User: The target is a pyridoxamine 5'-phosphate oxidase-related FMN-binding protein from Bacillota: MGKLTAEMKEFIEDVKLCVAATADSNGMPNASFKGTIQVLDDENLVFADIFSAKTRKNLQENNKICIVVADHKKMVGYQFKGEAELLDQGELYDKVCSAVEGLNLNLPKPTYVVKIKVTEIYPAPAAS

The starting antibody Fv, numbered sequentially along each chain, is: VH: EVQLVQSGAEVKKPGESLKISCKGSGYTFLNYFIGWVRQMPGKGLEWMGIIYPGGGDARYSPSFQGQVTISADKSITTAYLQWSSLKASDTAMYYCARLPYYGVKNLFDLWGQGTLVTVSS VL: DIVMTQTPLSSPVTLGQPASISCRSSQSLLKKSSFDVLSWLQQRPGQPPRLLIYEASKRYSGVPDRFSGSGAGTDFTLKISRVEAEDVGVYYCMQLFQLPFTFGGGTKVEIK

The two are predicted to dock like this:
Amino acid sequence: MGKLTAEMKEFIEDVKLCVAATADSNGMPNASFKGTIQVLDDENLVFADIFSAKTRKNLQENNKICIVVADHKKMVGYQFKGEAELLDQGELYDKVCSAVEGLNLNLPKPTYVVKIKVTEIYPAPAAS
Amino acid sequence: EVQLVQSGAEVKKPGESLKISCKGSGYTFLNYFIGWVRQMPGKGLEWMGIIYPGGGDARYSPSFQGQVTISADKSITTAYLQWSSLKASDTAMYYCARLPYYGVKNLFDLWGQGTLVTVSS
Amino acid sequence: DIVMTQTPLSSPVTLGQPASISCRSSQSLLKKSSFDVLSWLQQRPGQPPRLLIYEASKRYSGVPDRFSGSGAGTDFTLKISRVEAEDVGVYYCMQLFQLPFTFGGGTKVEIK
């Protein structure tokens, strides 16, 4: 089951760089770095996306996603697989857009927020 | 070992300049703002200002505008707090802390260990 | 500027007994998406601040469940259900609703 343990949440919350893997309807994969993967709750992850048209296009065609979070120095990591929901409005999207709103730094809004229902979790140790 | 490591304690005289540092390690530096907080001896916490190390000007609390300079060098994942002319009233503990840039959470989740600055006449 | 008012200034507590700390803001901290941008910090003697609670009521990772936050809008409370020796320190509320960010004056929790 795709429940996040306290250890997994702490690892993700230490803000390790992650890779998001998606694929189009023909199975052609795409992988890109996502700098803001965060824990939403025990079963969901979230990231905001400003710059990735390919990730958006793939997830519109095929909602399956794999997030890899790893610390190469410690040889520890996880694959979080699940189903993505693209949000460009609503409570969660508004929250992400407004979280630092009071800083008034003229930052670009995220194009969308990706909410991921985690369904499978695998360890991702580095190859020996 | 996600951490913010601050430069060591400083003992200075009034009128001297000073630049203290806050180095982020173990995380993606450009995913966060860096903020600075002052704590005068025996007193509470005061927010001084914040910077996004990826670009743009620092923003300051009105009480600190023109009193200090906040800057960052992203190539060495370091933020700075700087005085051109110290006063005895600058004697305090100074903390840095990070705030997520694109987070769903609005919080300062990691704090540096602090830098004690002593300015004695 | 948003003024944050904490009470009490000092809270001497018998070990194992509850403690309750109040924080009041001069204006609502509720953002458009129904979350209050209020954090609670702990500062143990000689240590940097540590995040306990964010968004008024959400416990940060690794924080014991004896700490709980409640409240909304302008009135917020931090509770420690059973104070332990390691809980001695000063507790601050902090608003991150808008610049300039501001702190409450602090509440010292100590064992009597």

Reply: All structures and outcomes here are computed predictions, untested by experiment.

User: What consequence do heavy Y102F and light Y60K have for binding?

Reply: Predicted binding becomes stronger, so this candidate becomes the template for further edits. Without its hydroxyl, heavy 102 keeps target A48 and I50, leaves T36, and adds packing against V96, V100, K109 and P110, plus a backbone hydrogen bond to Q38. Phenylalanine plausibly suits this largely hydrophobic pocket, although light Y60K, which removes a faint contact with target E13, may contribute.

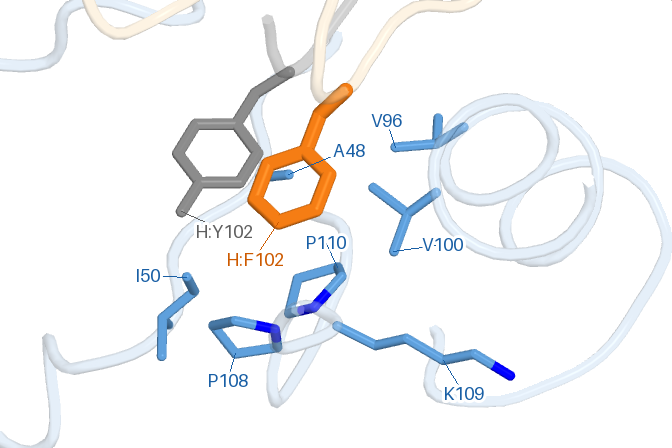
Heavy Y102F is shown among target A48, I50, V96, V100 and P110, with the old side chain gray, the new orange and target residues blue. Throughout, dashed lines are the polar contacts of just the one model drawn; the text goes by what most predictions agree on, which may be fewer bonds.

User: Would I regret ordering heavy Y101V with heavy F108L?

Reply: Probably; predicted binding gets far worse. In the template, heavy Y101 rests against target V100 and L107 and hydrogen-bonds to the P108 backbone, while heavy F108 has no stable target contact. Valine cannot supply that side-chain bond, but with no reliable pose, the cause is uncertain.

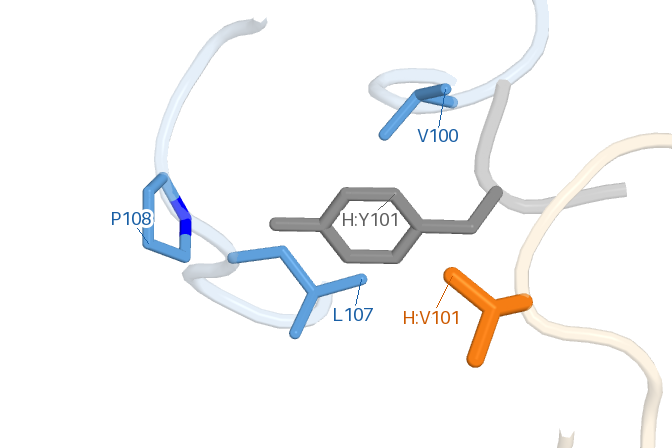
Heavy Y101V is shown beside target V100, L107 and P108.

User: True or false: heavy Y27T, Y101L and F102Q strengthen binding.

Reply: False; modelled binding gets much weaker, and the antibody's placement is uncertain. Heavy Y27 has no lasting target contact, but the other edits remove neighbouring rings that both touch target V100. Polar glutamine may be a poor match for that greasy surface.

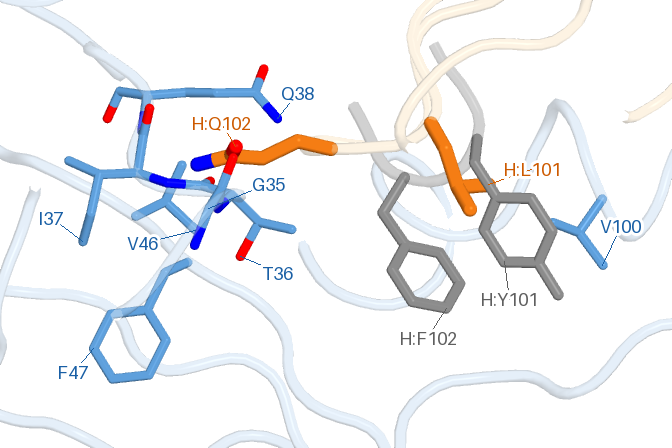
Heavy F102Q and Y101L are overlaid on the template's pose near target Q38, V46 and V100.

User: Do heavy G26F, I50W and N106L weaken binding?

Reply: Yes, severely in the prediction, which yields no dependable structure. Leucine cannot keep heavy N106's hydrogen bond to target S98, and tryptophan may be too bulky where heavy I50 meets target L103. Heavy G26 makes no consistent contact, though replacing glycine could strain its loop.

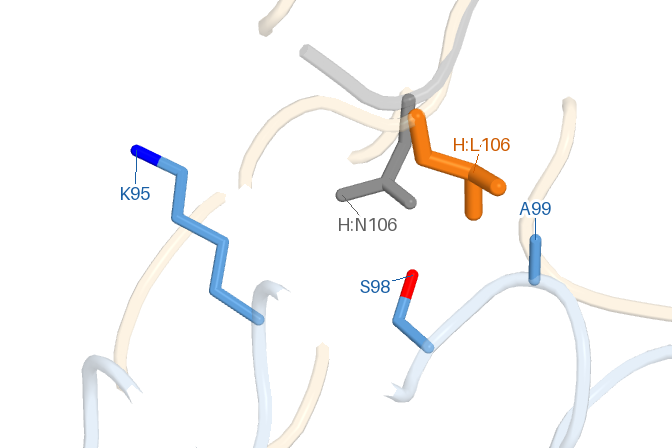
Heavy N106L is overlaid on the template's pose near target K95, S98 and A99.

User: In the model, do heavy I50V, R59S and Y101V tighten or loosen the complex?

Reply: They loosen the modelled complex greatly, leaving its geometry unresolved. Each shortens a contacting side chain: heavy I50 touches target L103, heavy R59 hydrogen-bonds to the target's L103 and N104 backbone, and heavy Y101 covers target V100 and L107. Lost reach along this stretch is a plausible explanation.

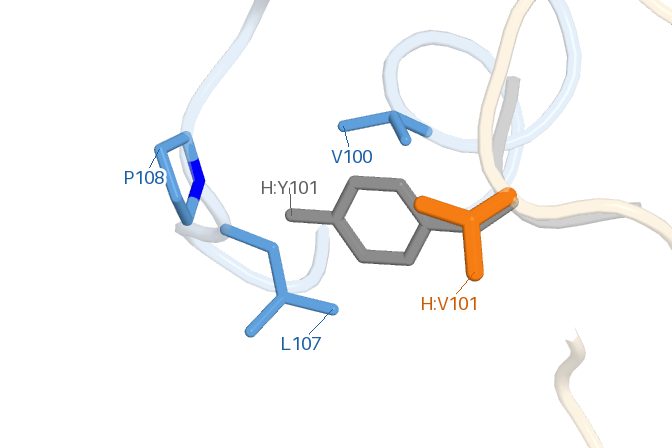
Heavy Y101V is overlaid on the template's pose near target V100, L107 and P108.

User: What do heavy F33Y and light K58I do to binding?

Reply: Binding is predicted to become much weaker, with no trustworthy pose. Heavy F33 sits among target V100, L103, L105 and L107, where burying a hydroxyl could be costly. Light K58I removes a positive charge near target K95, but any relief fails to show in this pair.

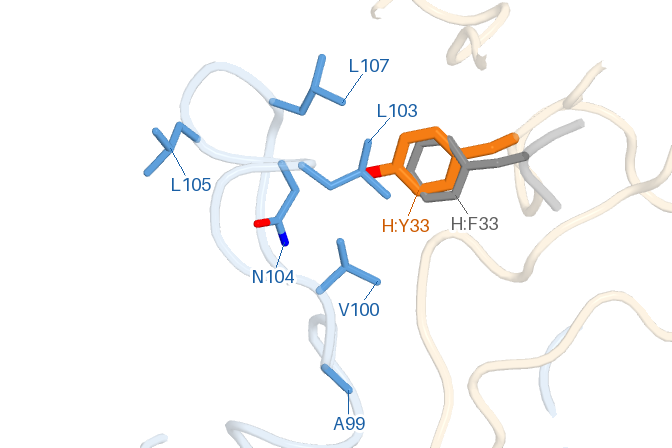
Heavy F33Y is shown among target V100, L103, L105 and L107.

User: Is heavy D57F with light S61N something I'd regret ordering?

Reply: Probably; expected binding gets far worse, and no convincing arrangement emerges. Heavy D57 only grazes target L105, and light S61 only brushes target E10 and E13. These faint contacts don't explain so large a loss.

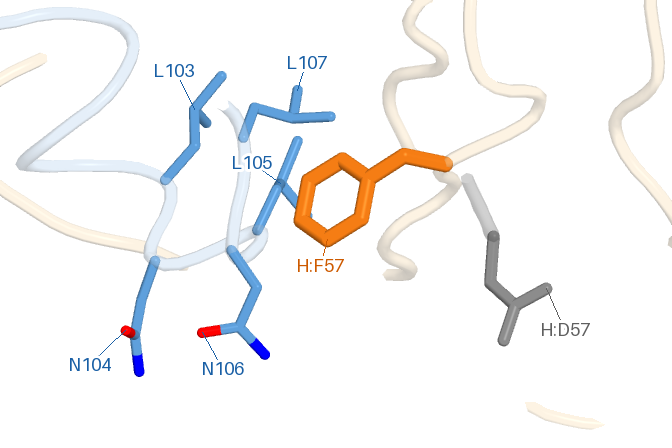
Heavy D57F is overlaid on the template's pose beside target L103 through L107.

User: True or false: heavy D57N and R59D with light F35L strengthen binding.

Reply: False; predicted binding gets weaker. Aspartate at heavy 59 still touches target L105 but cannot donate arginine's hydrogen bonds to the L103 and N104 backbone. Light 35 gives up packing against target K95 and merely skims S98, while heavy 57 slips out of contact. Despite some new packing elsewhere, heavy I50 loses target L103 and heavy F102 loses its bond to target Q38, suggesting a distributed cost.

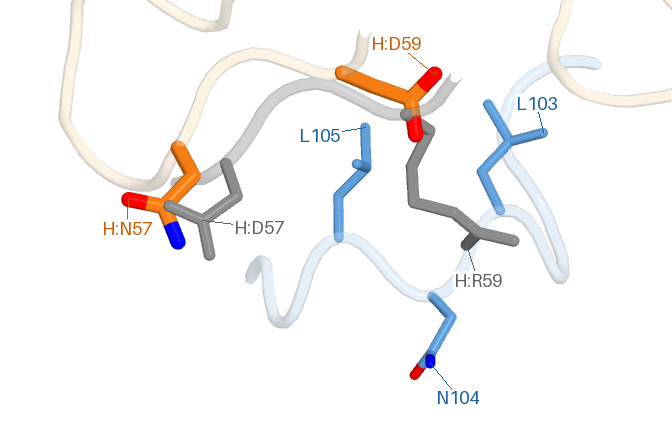
Heavy R59D and D57N are shown beside target L103, N104 and L105.

User: Do heavy F102H and G103L weaken binding?

Reply: Yes, the predicted loss is large, and the pose is unreliable. Histidine brings polarity to heavy F102's hydrophobic pocket. Heavy G103 shares a backbone hydrogen bond with target V96, an approach that may leave no room for leucine. Either edit could be responsible.

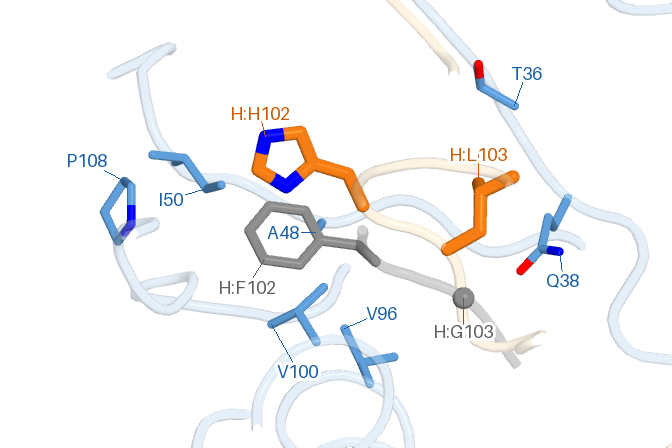
Heavy F102H and G103L are shown among target Q38, A48, I50, V96 and V100.

User: Do heavy I50L and F102Y tighten or loosen the modelled complex?

Reply: They loosen it in the model. Leucine at heavy 50 scarcely reaches target L103, suggesting that side-chain shape matters there. The restored tyrosine adds a hydrogen bond to target P108's backbone but loses packing against A48, I50, V96 and V100. A new bond from light K31 to target S98 apparently cannot compensate.

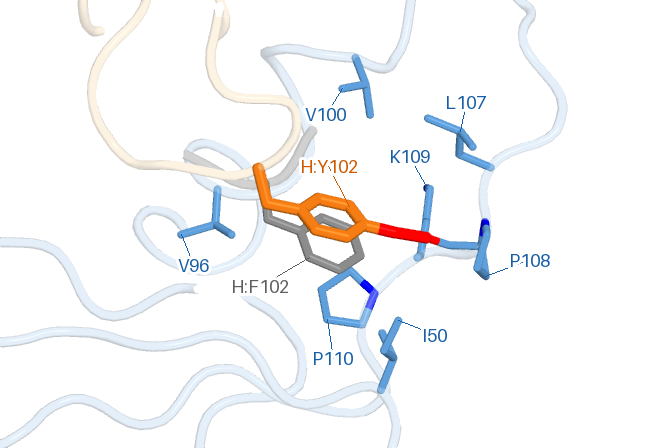
Heavy F102Y is shown near target I50, V96, V100, P108 and P110.

User: What consequence do heavy P100W and light S34G have?

Reply: Computed binding becomes far weaker, without a credible pose. In the template, heavy P100 grazes target A99 and light S34 lies against target E91. Removing proline and introducing glycine could make both loops floppier, and tryptophan demands much more space.

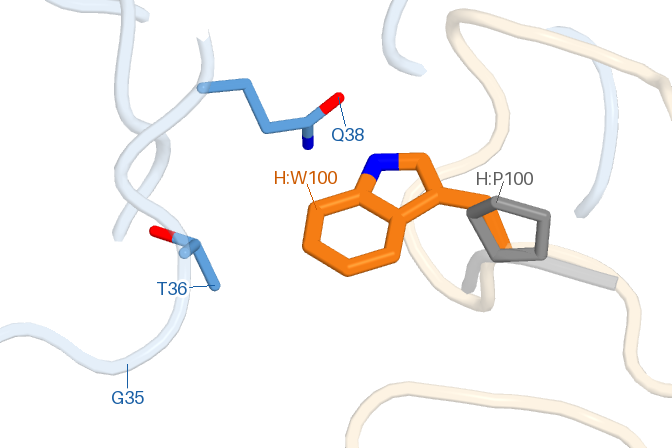
Heavy P100W is overlaid on the template's pose near target G35, T36 and Q38.

User: Would I regret ordering heavy D57A and A58T with light K31Y?

Reply: No, predicted binding improves, and this candidate becomes the template. Where light K31 only brushed target S98 and G102, tyrosine lies against S98 and hydrogen-bonds to E101, offering this helix both a flat surface and a polar partner. Light K32 gains a salt bridge with target D94. Heavy A57, now nonpolar, settles against target L105, which heavy T58 just reaches. The gain may come from either chain or both.

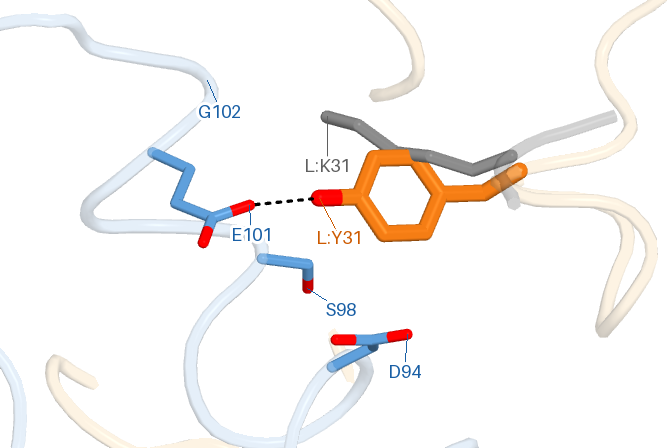
Light K31Y is shown beside target D94, S98, E101 and G102.

User: True or false: heavy Y101I and F102Y with light L99A strengthen binding.

Reply: True, modelled binding improves, making this the template. Heavy I101 retains only glancing contacts and loses the hydrogen bond to target P108's backbone. Heavy Y102 takes over that bond, this time keeping target A48, I50, V96 and V100; perhaps a smaller neighbour helps it fit. Light A99 still touches target L103 and adds a backbone-to-backbone bond with G102. Heavy F33, W47 and V104 gain packing against target leucines, although heavy A57's packing and the salt bridge to target D94 lapse.

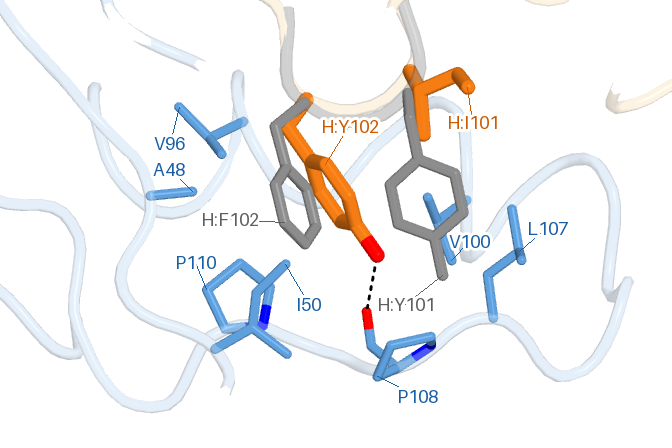
Heavy F102Y and Y101I are shown among target A48, I50, V96, V100 and P108.

User: Do heavy I50R and I101L with light Y31L weaken binding?

Reply: Yes, drastically in the prediction, with no well-defined complex. Arginine puts a charge where heavy I50 meets hydrophobic target L103, and light L31 cannot reproduce tyrosine's hydrogen bond to target E101. Both are plausible costs, and altered branching at heavy 101 may add another.

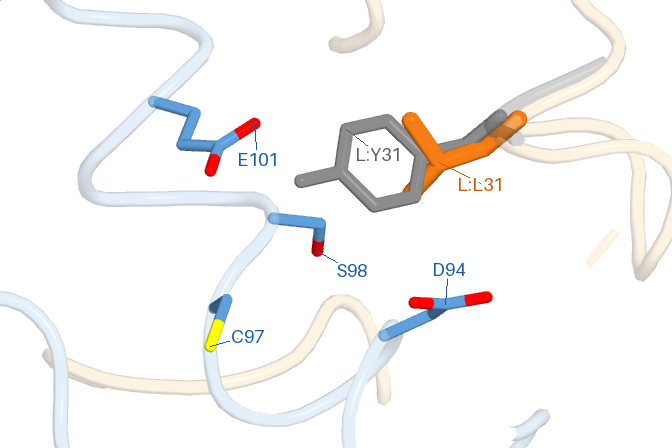
Light Y31L is overlaid on the template's pose near target D94, S98 and E101.

User: In the model, does heavy L99I with light K32F and K58Q tighten or loosen the complex?

Reply: It loosens the modelled complex greatly, and the pose shifts. Light F32 touches target D94 and S98 but forfeits lysine's salt bridge with E101. Heavy 99 trades packing against target A99 for a faint touch on L103, and heavy N31, W47 and V104 lose contacts. Light Q58 removes a like-charge pairing with target K95, but another appears between heavy R98 and target K16. Which edit drives the shift is unclear.

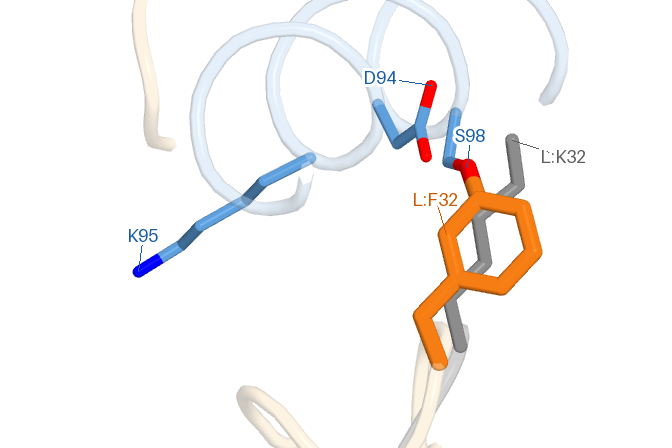
Light K32F is shown near target D94, K95 and S98, with the template overlaid on the candidate's pose.

User: What do heavy A57N and P100W with light F35Y do to binding?

Reply: Predicted binding becomes weaker, so the template stays. Heavy N57 gains a hydrogen bond to target L105's backbone, heavy W100 meets target Q38, and light Y35 hydrogen-bonds to target S98. However, light 34 and 35 both stop packing against target D94. That loss, or removing the loop's proline, may outweigh the additions.

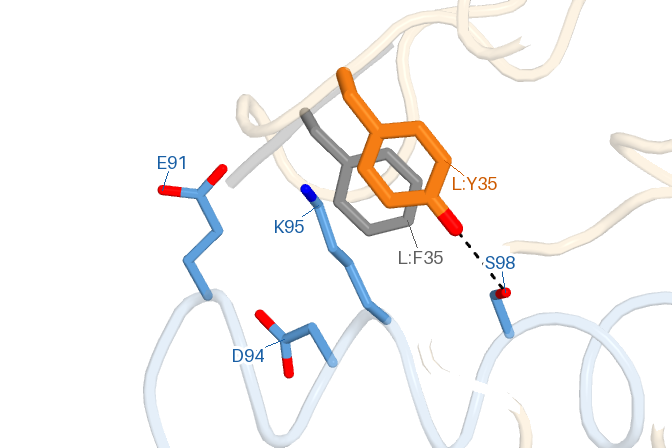
Light F35Y is shown beside target E91, D94, K95 and S98.

User: Which candidate is best overall?

Reply: The one carrying heavy D57A, A58T and Y101I with light K31Y, Y60K and L99A, and with heavy 102 back to tyrosine. It is predicted to bind far better than the start: VH: EVQLVQSGAEVKKPGESLKISCKGSGYTFLNYFIGWVRQMPGKGLEWMGIIYPGGGATRYSPSFQGQVTISADKSITTAYLQWSSLKASDTAMYYCARLPIYGVKNLFDLWGQGTLVTVSS VL: DIVMTQTPLSSPVTLGQPASISCRSSQSLLYKSSFDVLSWLQQRPGQPPRLLIYEASKRKSGVPDRFSGSGAGTDFTLKISRVEAEDVGVYYCMQLFQAPFTFGGGTKVEIK

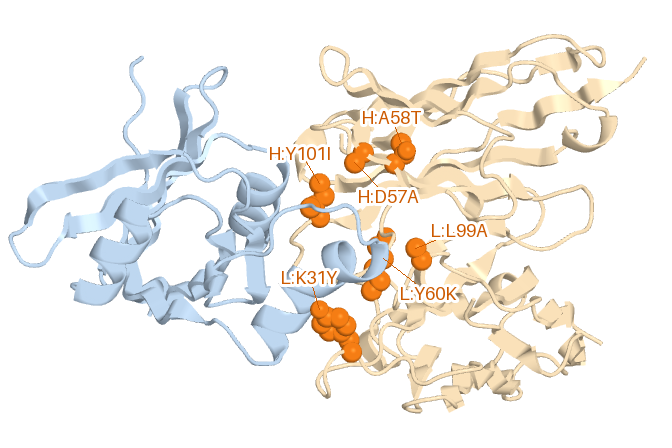
The final complex is shown with the target pale blue, the binder pale orange and side chains differing from the start as orange spheres.

User: What does this target want from a binder?

Reply: The predictions favor a hydrophobic centre with polar contacts around it, though grouped edits make each position's preference an inference. Heavy 102 suits phenylalanine or tyrosine, depending on its neighbours, against target A48, I50, V96 and V100. Its backbone and that of heavy V104 hold target Q38. Heavy F33, W47 and I50 with light A99 and F101 surround target L103 with nonpolar surface, while heavy R59 donates a hydrogen bond to its backbone.

Along the target helix, the predictions favor rings at light Y31 and F35, a hydrogen bond from heavy N106 to target S98, and complementary charges: light K32 with target E101, and light E55 with target K95. They disfavor candidates with charge or great bulk at heavy 50, glutamine or histidine at heavy 102, short side chains at heavy 59, or large replacements for heavy P100 and G103. At heavy 101, isoleucine appears in a favored combination while valine and leucine appear only in disfavored ones, so avoid assuming that similar side chains are interchangeable.